The starting design, a 63-residue minibinder, sat against human signal-regulatory protein delta with its first helix across the target's strands and its fourth strand along their edge. All structures and binding outcomes described here came from calculation, and none was tested by experiment.

Target sequence: FHVQQTEMSQTVSTGESIILSCSVPNTLPNGPVLWFKGTGPNRKLIYNFKQGNFPRVKEIGDTTKPGNTDFSTRIREISLADAGTYYCVKFIKGRAIKEYQSGRGTQVFVTEQNPRPPKNRPAGRAGSRAHHDAHTCLSALPERNSTNYFVQPCCCLRLLGLTGLLSK

Starting binder: MSDEDEYEILQFMQNPGRNFTFLSVVEHKDYIERRYRAPSGRVYVVRQDKQGRLEQMRPEDAQ

Co-folded model of the target and the binder:
């Protein structure tokens, strides 16, 4: 009785969609099923069947049906950044929400459908935007790794560096 | 736990820096506990192991 991801790997071209398969026995304790990319503290939530906004991701079947075991999902508009390993994870709900069991993962390889030709010349103007880069901190919400912690304002990274060593 | 608690916990899992306010952190021998205030005003306790993996999350007043 365990979470099953039957395919260990899949290959998909940029711009296309991929289906990630997951079966969760309906005999497991009550709780939500979530999709993640990666493991550990920095894993990224990819899909939640009950709530949230995930513009490129959608379930395949009717997950509201009683006794449903199918938690497969489709990711559309694949890009090279989507490469990686995806995990279907069952949580249990009681006095706390706790991770119960993860599938073994499906590794996604992405091929570029139409590789870009090398740039042979930049006819553009000499843009002197040396200064526009100050958004280091602005992608400030880089990690809202909901499964981890880390949730620190990016601007205090010095102390976080020490804390980050501790949380390792 | 209630459906409202579950909803907020899952919102935290999607986007912990959004609308949740860090309150405190306490290090124990085998785990780390952090507390956050949700937009509703409720407080949640996040427990993680020493490698940083989330172990559980619950409302502070859960029983």
């Amino acid at each position: 009785f365990h979470v099953q991801q039957t395919e260990m790997s899949q290959t998909v071209s940029t711009g296309e969609s991929i289906i990630l398969s997951c079966s969760v026995p309906n005999t497991l304790p009550n709780g939500p099923v979530l999709w993640f990319k990666g493991t550990g503290p920095n894993r990224k939530l990819i899909y939640n069947f009950k709530q949230g906004n995930f513009p490129r991701v959608k379930e395949i079947g009717d997950t509201t049906k009683p006794g449903n075991t199918d938690f497969s999902t489709r990711i559309r508009e694949i890009s090279l950044a989507d490469a990686g390993t995806y995990y279907c994870v069952k949580f249990i709900k009681g006095r706390a929400i706790k991770e119960y069991q993860s599938g073994r993962g499906t590794q996604v390889f992405v091929t570029e459908q139409n590789p870009r030709p090398p740039k042979n010349r930049p006819a553009g103007r000499a843009g002197s935007r040396a200064h526009h880069d100050a958004h280091t901190c602005l992608s400030a919400l880089p990690e809202r790794n909901s499964t981890n912690y880390f949730v620190q304002p990016c601007c205090c990274l010095r102390l976080l560096g020490l804390t980050g060593l501790l949380s390792k | 736990m209630s459906d409202e608690d579950e909803y907020e916990i899952l919102q935290f899992m999607q986007n912990p820096g959004r609308n949740f306010t860090f309150l405190s952190v306490v290090e124990h021998k085998d785990y780390i506990e952090r507390r956050y205030r949700a937009p509703s005003g409720r407080v949640y306790v996040v427990r993680q192991d020493k490698q940083g993996r989330l172990e559980q999350m619950r409302p502070e007043d859960a029983q």

On the helix, Ile9 touched target Ile97, Leu10 met target Pro32, Leu34 and Gln51, Met13 rested on target Phe91, and Gln14 lay against target Leu45 and Phe54. Binder Glu6 formed salt bridges with target Lys50 and Lys93, and the backbone of binder Met57 paired with target Ile97. Each mutant was made from and compared with the baseline, the best design up to that point.

Tyr7Ser/Asn15Asp/Leu54Gln/Pro59Gly lowered predicted affinity. Ser7 in the helix hydrogen-bonded to target Gln51 but lacked the packing of the tyrosine ring. In the fourth strand, Gln54 bonded to target Arg43 and Glu99, where leucine had found no steady partner. The binder shifted, however, and its Leu10 left target Pro32 and Gln51, so lost helix packing may have outweighed the new bonds.

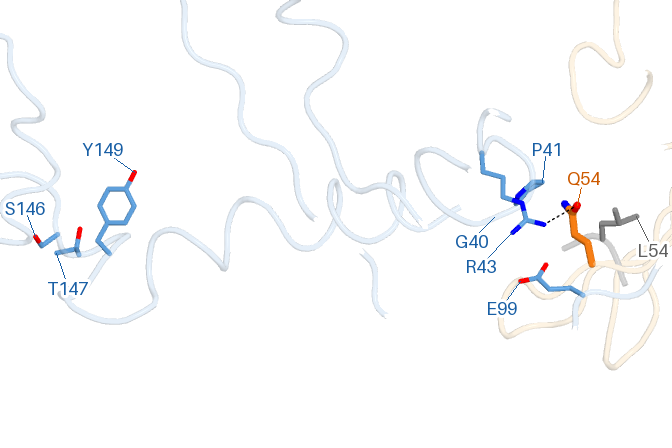
Leu54Gln near target Arg43 and Glu99, with the old side chain gray, the new one orange and target residues blue. Each close-up shows one of several predicted models, with close polar atoms joined by dashes; some don't hold up in repeat predictions, and the text doesn't count them.

Predicted affinity rose with Tyr7Pro/Gln48Glu/Gln56Ile, which became the baseline. Pro7 kept the backbone hydrogen bond to target Gln51, and Glu48 in the third strand newly touched target Pro41 and Phe150. Whereas Gln56 had leaned on target Ala96 and Lys98, Ile56 took over from Met57 the backbone pairing with target Ile97, and binder Leu54 paired with target Glu99. Branched isoleucine suits strands and may have encouraged this alignment, although its effect was not isolated.

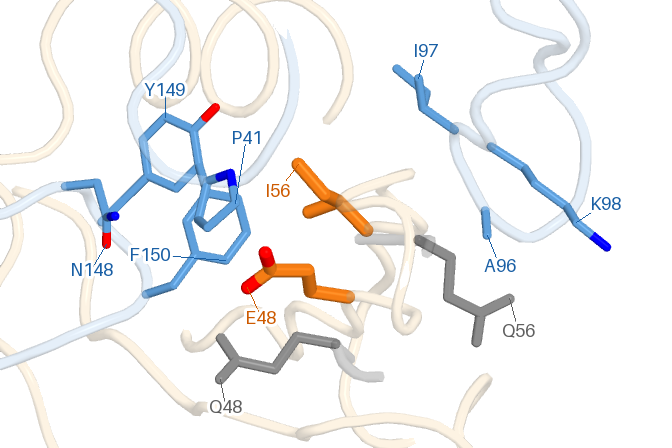
Gln48Glu and Gln56Ile with target Pro41, Ala96, Ile97, Lys98 and Phe150.

The calculation strongly disfavored Leu10Phe/Arg34Phe/Val46Ile/Leu54Tyr. The mutations enlarged both Leu10, on the helix face, and Leu54, whose backbone had paired with target Glu99, and also altered the second and third strands. The mutant could not be placed reliably, so contacts could not identify the cause.

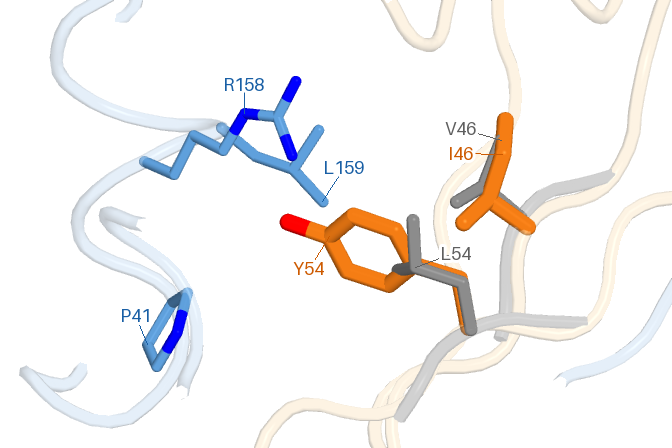
Leu54Tyr and Val46Ile with target Pro41, Arg158 and Leu159, the old binder overlaid on the new pose.

With Pro16Trp/Arg34Gln/Glu55Trp, predicted affinity fell sharply. Pro16, in the loop after the helix, had touched target Tyr149; tryptophan spread over a wider patch including target Phe36, Leu45 and Phe150. Trp55 kept target Lys98 but left Ala96. As the binder moved, its Glu6 lost the salt bridge to target Lys50, suggesting that the added bulk was accommodated at the expense of existing interactions.

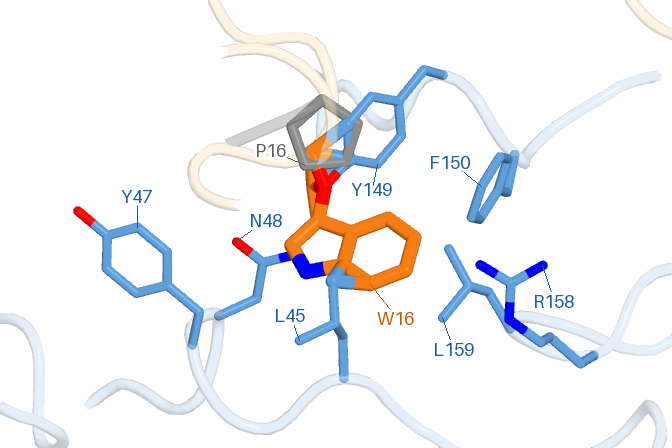
Pro16Trp with target Leu45, Tyr47, Tyr149 and Phe150, the old binder overlaid on the new pose.

Ile9Phe/Pro16Leu had lower predicted affinity than the baseline. The Phe9 ring reached beyond target Ile97 to Pro32, Leu34 and Phe91, while Leu16 exchanged target Tyr149 for Leu159 and Leu162. Binder Glu6 again parted from target Lys50. The extra hydrophobic contact apparently did not repay the change in seating.

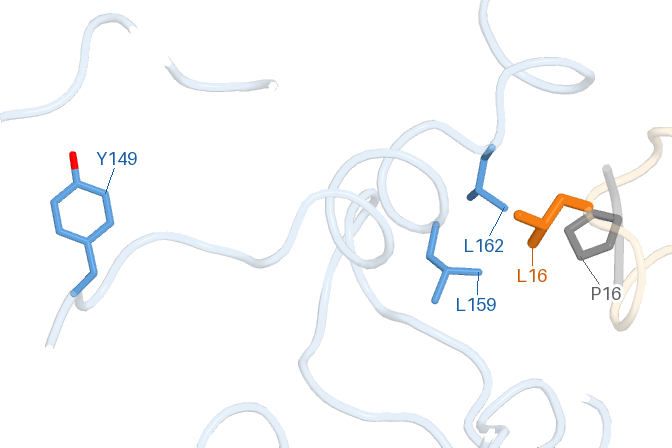
Pro16Leu with target Tyr149, Leu159 and Leu162.

Leu10Phe/Pro16Asn was favored by the calculation and carried forward. Phe10 retained target Pro32 and Gln51, gave up Leu34 and gained Asn48 and Lys50. A flat ring can lie against proline and the carbon stems of polar side chains, which may suit this partly polar patch. Asn16 had no steady contact in place of proline's with target Tyr149. Either mutation could have contributed, but Phe10 was evidently tolerable without its earlier companions.

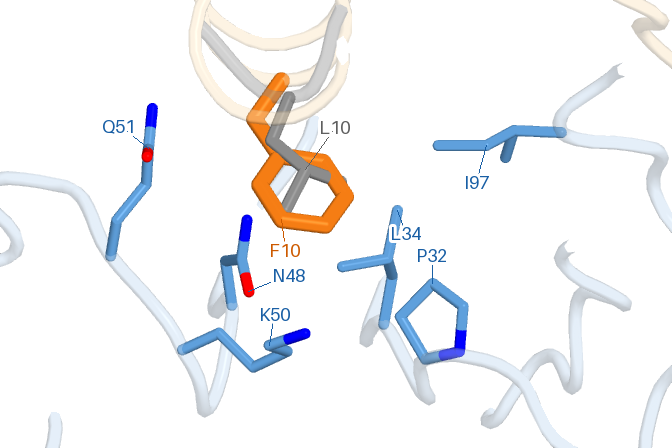
Leu10Phe among target Pro32, Leu34, Asn48, Lys50 and Gln51.

Ile32Val/Ala38Ser left predicted affinity about the same and was not retained. Neither second-strand position engaged the target steadily before or after mutation, consistent with the neutral result, although binder Phe10 slipped away from target Lys50.

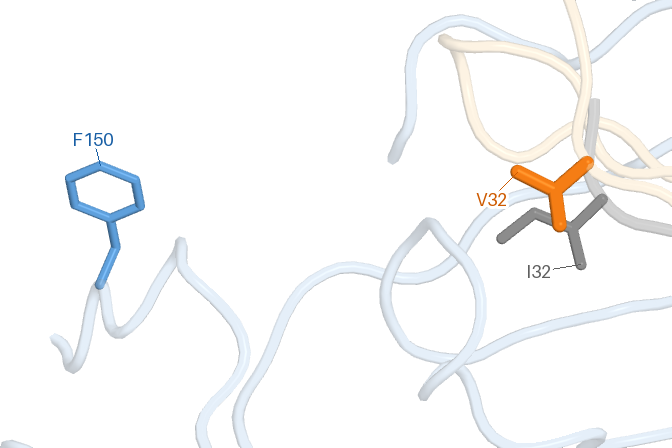
Ile32Val with target Phe150.

Predicted affinity was far lower for Gln14Met/Asn16Val. Near the end of the helix, Met14 stayed on target Phe54 but traded Leu45 for Gly52. Val16, unlike asparagine, settled against target Leu157, Leu160 and Leu165, and the binder shifted. Replacing polar amides with hydrophobic groups may have promoted a poorer arrangement involving the target's C-terminal stretch.

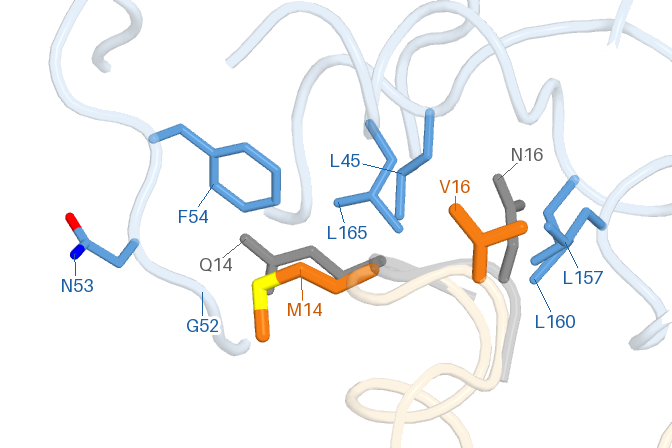
Gln14Met and Asn16Val with target Leu45, Phe54, Leu157 and Leu160, the old binder overlaid on the new pose.

Gln14Leu/Asn16Gly/Arg18Lys/Asp61Glu also caused a large fall in predicted affinity. Leu14 touched target Leu45 and Phe54 just as glutamine had, the Gly16 backbone bonded to target Lys168, and Glu61 added a salt bridge to target Arg95. Binder Met1 lost target Ile97, and binder Phe10 lost target Lys50. These exchanges did not readily explain so large a fall.

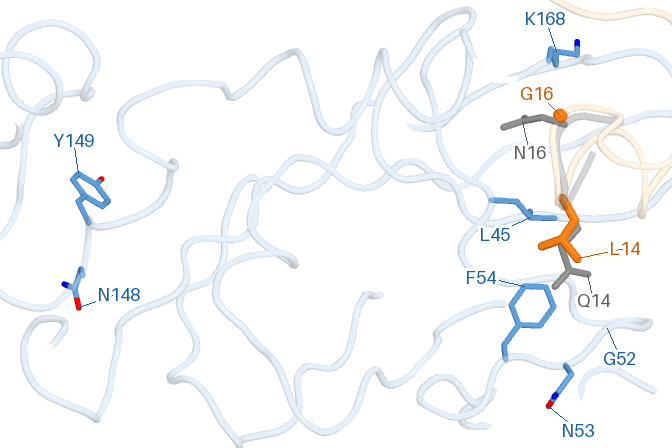
Gln14Leu and Asn16Gly with target Leu45, Phe54 and Lys168.

Asn15Asp/Val25Lys/Val26Glu/Glu27Gln gave higher predicted affinity and became the baseline. Neither helix position 15 nor first-strand positions 25 to 27 had lasting contact with the target, before or after. The pose adjusted and binder Glu48 left target Pro41, but direct contacts did not account for the gain. An indirect effect of surface charge or strand conformation was possible.

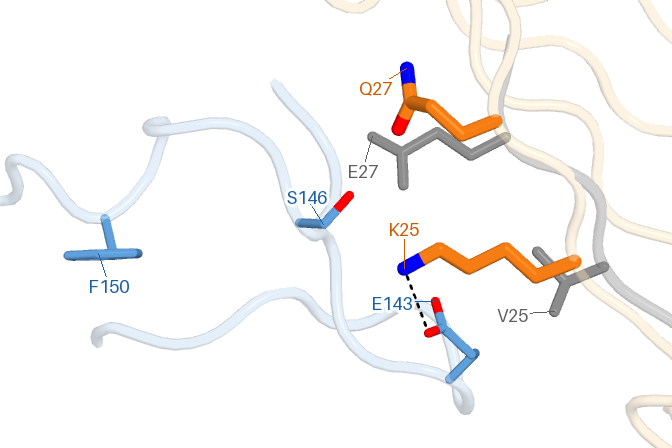
Val25Lys and Glu27Gln with target Glu143, Ser146 and Phe150.

The calculation was indifferent to Asn16Gly/Arg34Phe, and the baseline stood. In that baseline, Asn16 hydrogen-bonded to the backbone of target Arg43; glycine instead paired with target Cys155. Phe34 in the second strand touched target Gly161, where arginine had no steady partner. Binder Phe10 lost target Asn48 and binder Met13 lost target Leu34, so gains and losses may have canceled.

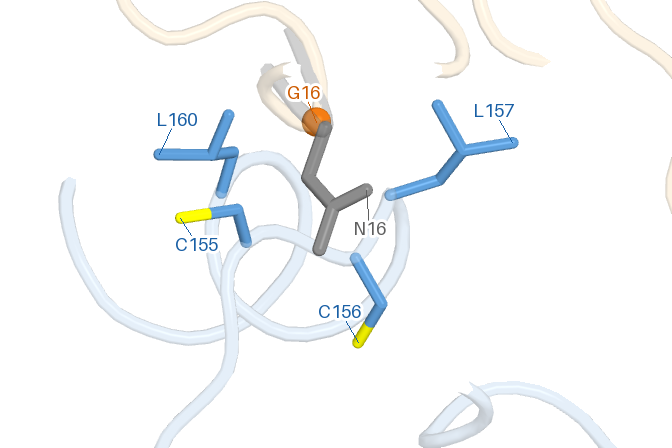
Asn16Gly with target Cys155, Cys156, Leu157 and Leu160, the old binder overlaid on the new pose.

Predicted affinity was essentially unchanged by Leu54Met/Glu55Tyr, which was not adopted. Met54 preserved leucine's backbone bonds to target Glu99, while Tyr55 kept glutamate's contact with target Lys98 but not Ala96. Because strand pairing uses main-chain atoms, it could plausibly accommodate these different side chains.

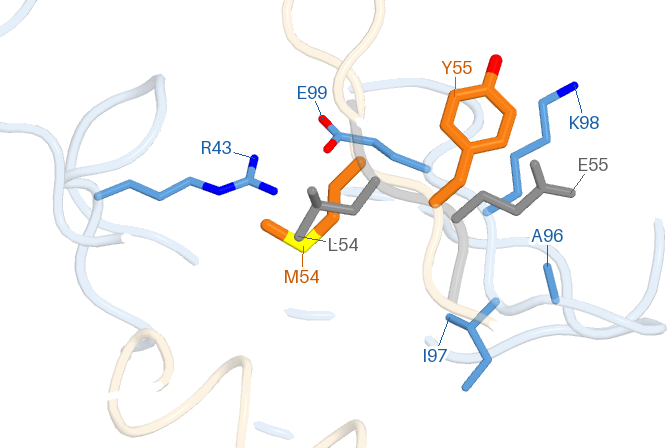
Leu54Met and Glu55Tyr with target Arg43, Ala96, Lys98 and Glu99.

Phe10Leu/Asn16Arg/Lys25Val/Ile56Ser was heavily disfavored by the calculation. It removed the ring that had lain against target Asn48 and Lys50, replaced the amide bonded to target Arg43, and put serine, a weaker strand former, opposite target Ile97. Helix and strand may both have suffered, but no dependable complex emerged to show this.

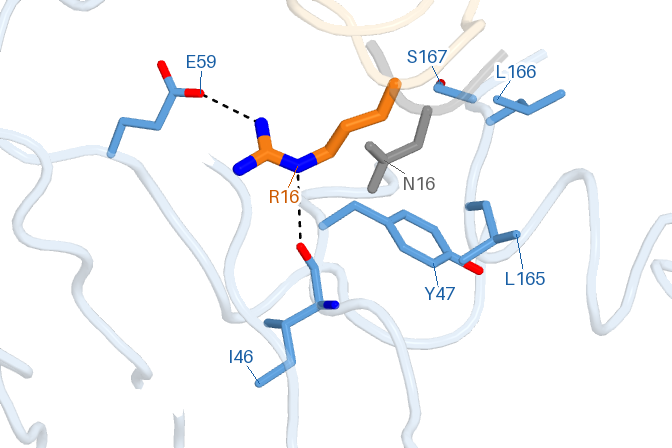
Asn16Arg with target Ile46, Tyr47, Glu59 and Leu165, the old binder overlaid on the new pose.

For Gln14Val/Leu54Arg/Glu55Trp/Met57Tyr, predicted affinity fell steeply. Valine, a poor helix former, replaced the glutamine against target Leu45 and Phe54, while larger residues filled the strand that had run along target Ala96 to Glu99. The mutant's placement was too uncertain to assign new contacts or apportion the loss.

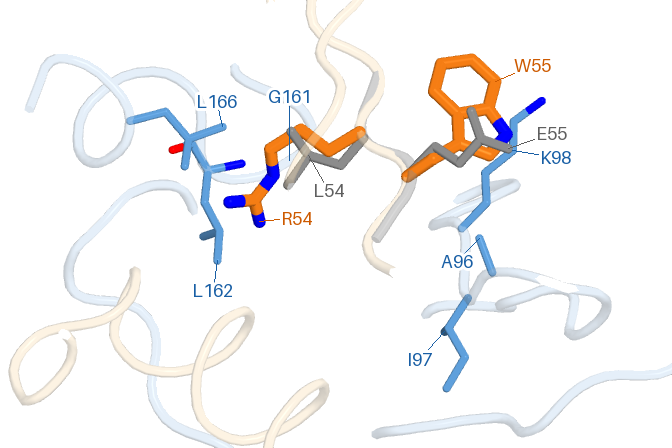
Leu54Arg and Glu55Trp with target Ala96, Ile97 and Lys98, the old binder overlaid on the new pose.

Gln14Lys/Lys25Arg roughly matched the baseline in predicted affinity and did not replace it. Lys14 still lay against target Leu45, though no longer Phe54, and position 25 remained without a steady partner. Lysine, like glutamine, carries a polar tip on a flexible carbon stem, which may explain why it was tolerated.

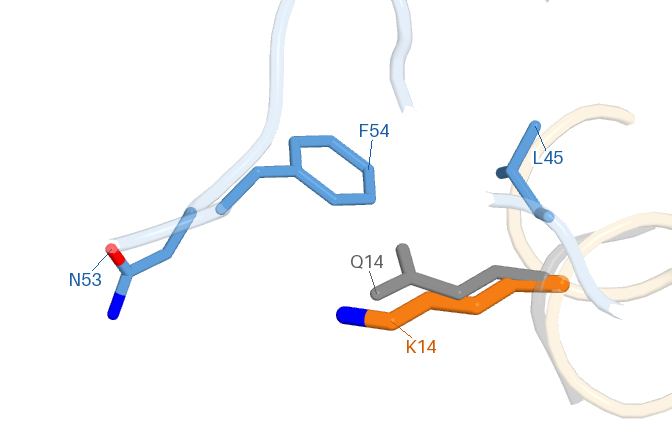
Gln14Lys with target Leu45, Asn53 and Phe54.

The best design overall carried Tyr7Pro/Leu10Phe/Asn15Asp/Pro16Asn/Val25Lys/Val26Glu/Glu27Gln/Gln48Glu/Gln56Ile. Its predicted affinity was far higher than that of the starting design, and its interface was modelled with confidence.

Final binder: MSDEDEPEIFQFMQDNGRNFTFLSKEQHKDYIERRYRAPSGRVYVVREDKQGRLEIMRPEDAQ

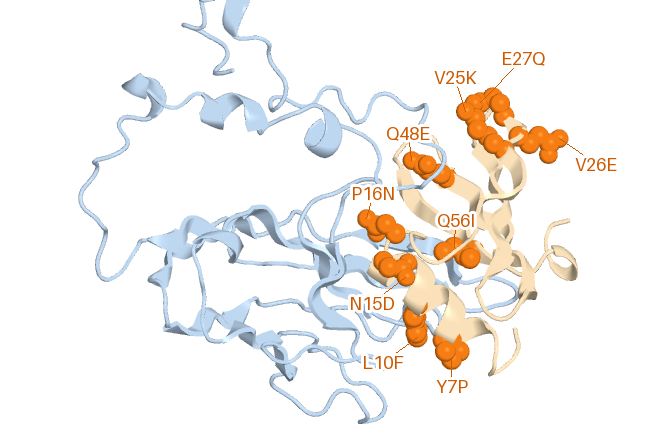
The final complex, with the target pale blue, the binder pale orange and side chains that differ from the start as orange spheres.

The predictions favored a binder that held this target with both a helix and a paired strand. On the helix, they favored acidic Glu6 between target Lys50 and Lys93, aliphatic Ile9 and Met13 against target Ile97, Leu34 and Phe91, and aromatic Phe10 by target Pro32, Asn48, Lys50 and Gln51. Position 7 needed no aromatic ring to keep its backbone bond to target Gln51. On the strand, they favored leucine or methionine at 54 and isoleucine at 56, with backbones paired to target Glu99 and Ile97. Binder position 14 accepted a long, polar-tipped glutamine or lysine, and position 16 a small asparagine or glycine.

The calculation disfavored mutants carrying hydrophobic replacements at binder position 14; tryptophan, leucine, valine or arginine at 16; phenylalanine at 9; glutamine, tyrosine or arginine at 54; tryptophan at 55; or serine at 56. Because every mutation came with others, these were patterns across mutants and not isolated effects. New contacts with the target's leucine-rich C-terminal stretch never accompanied a rise in predicted affinity.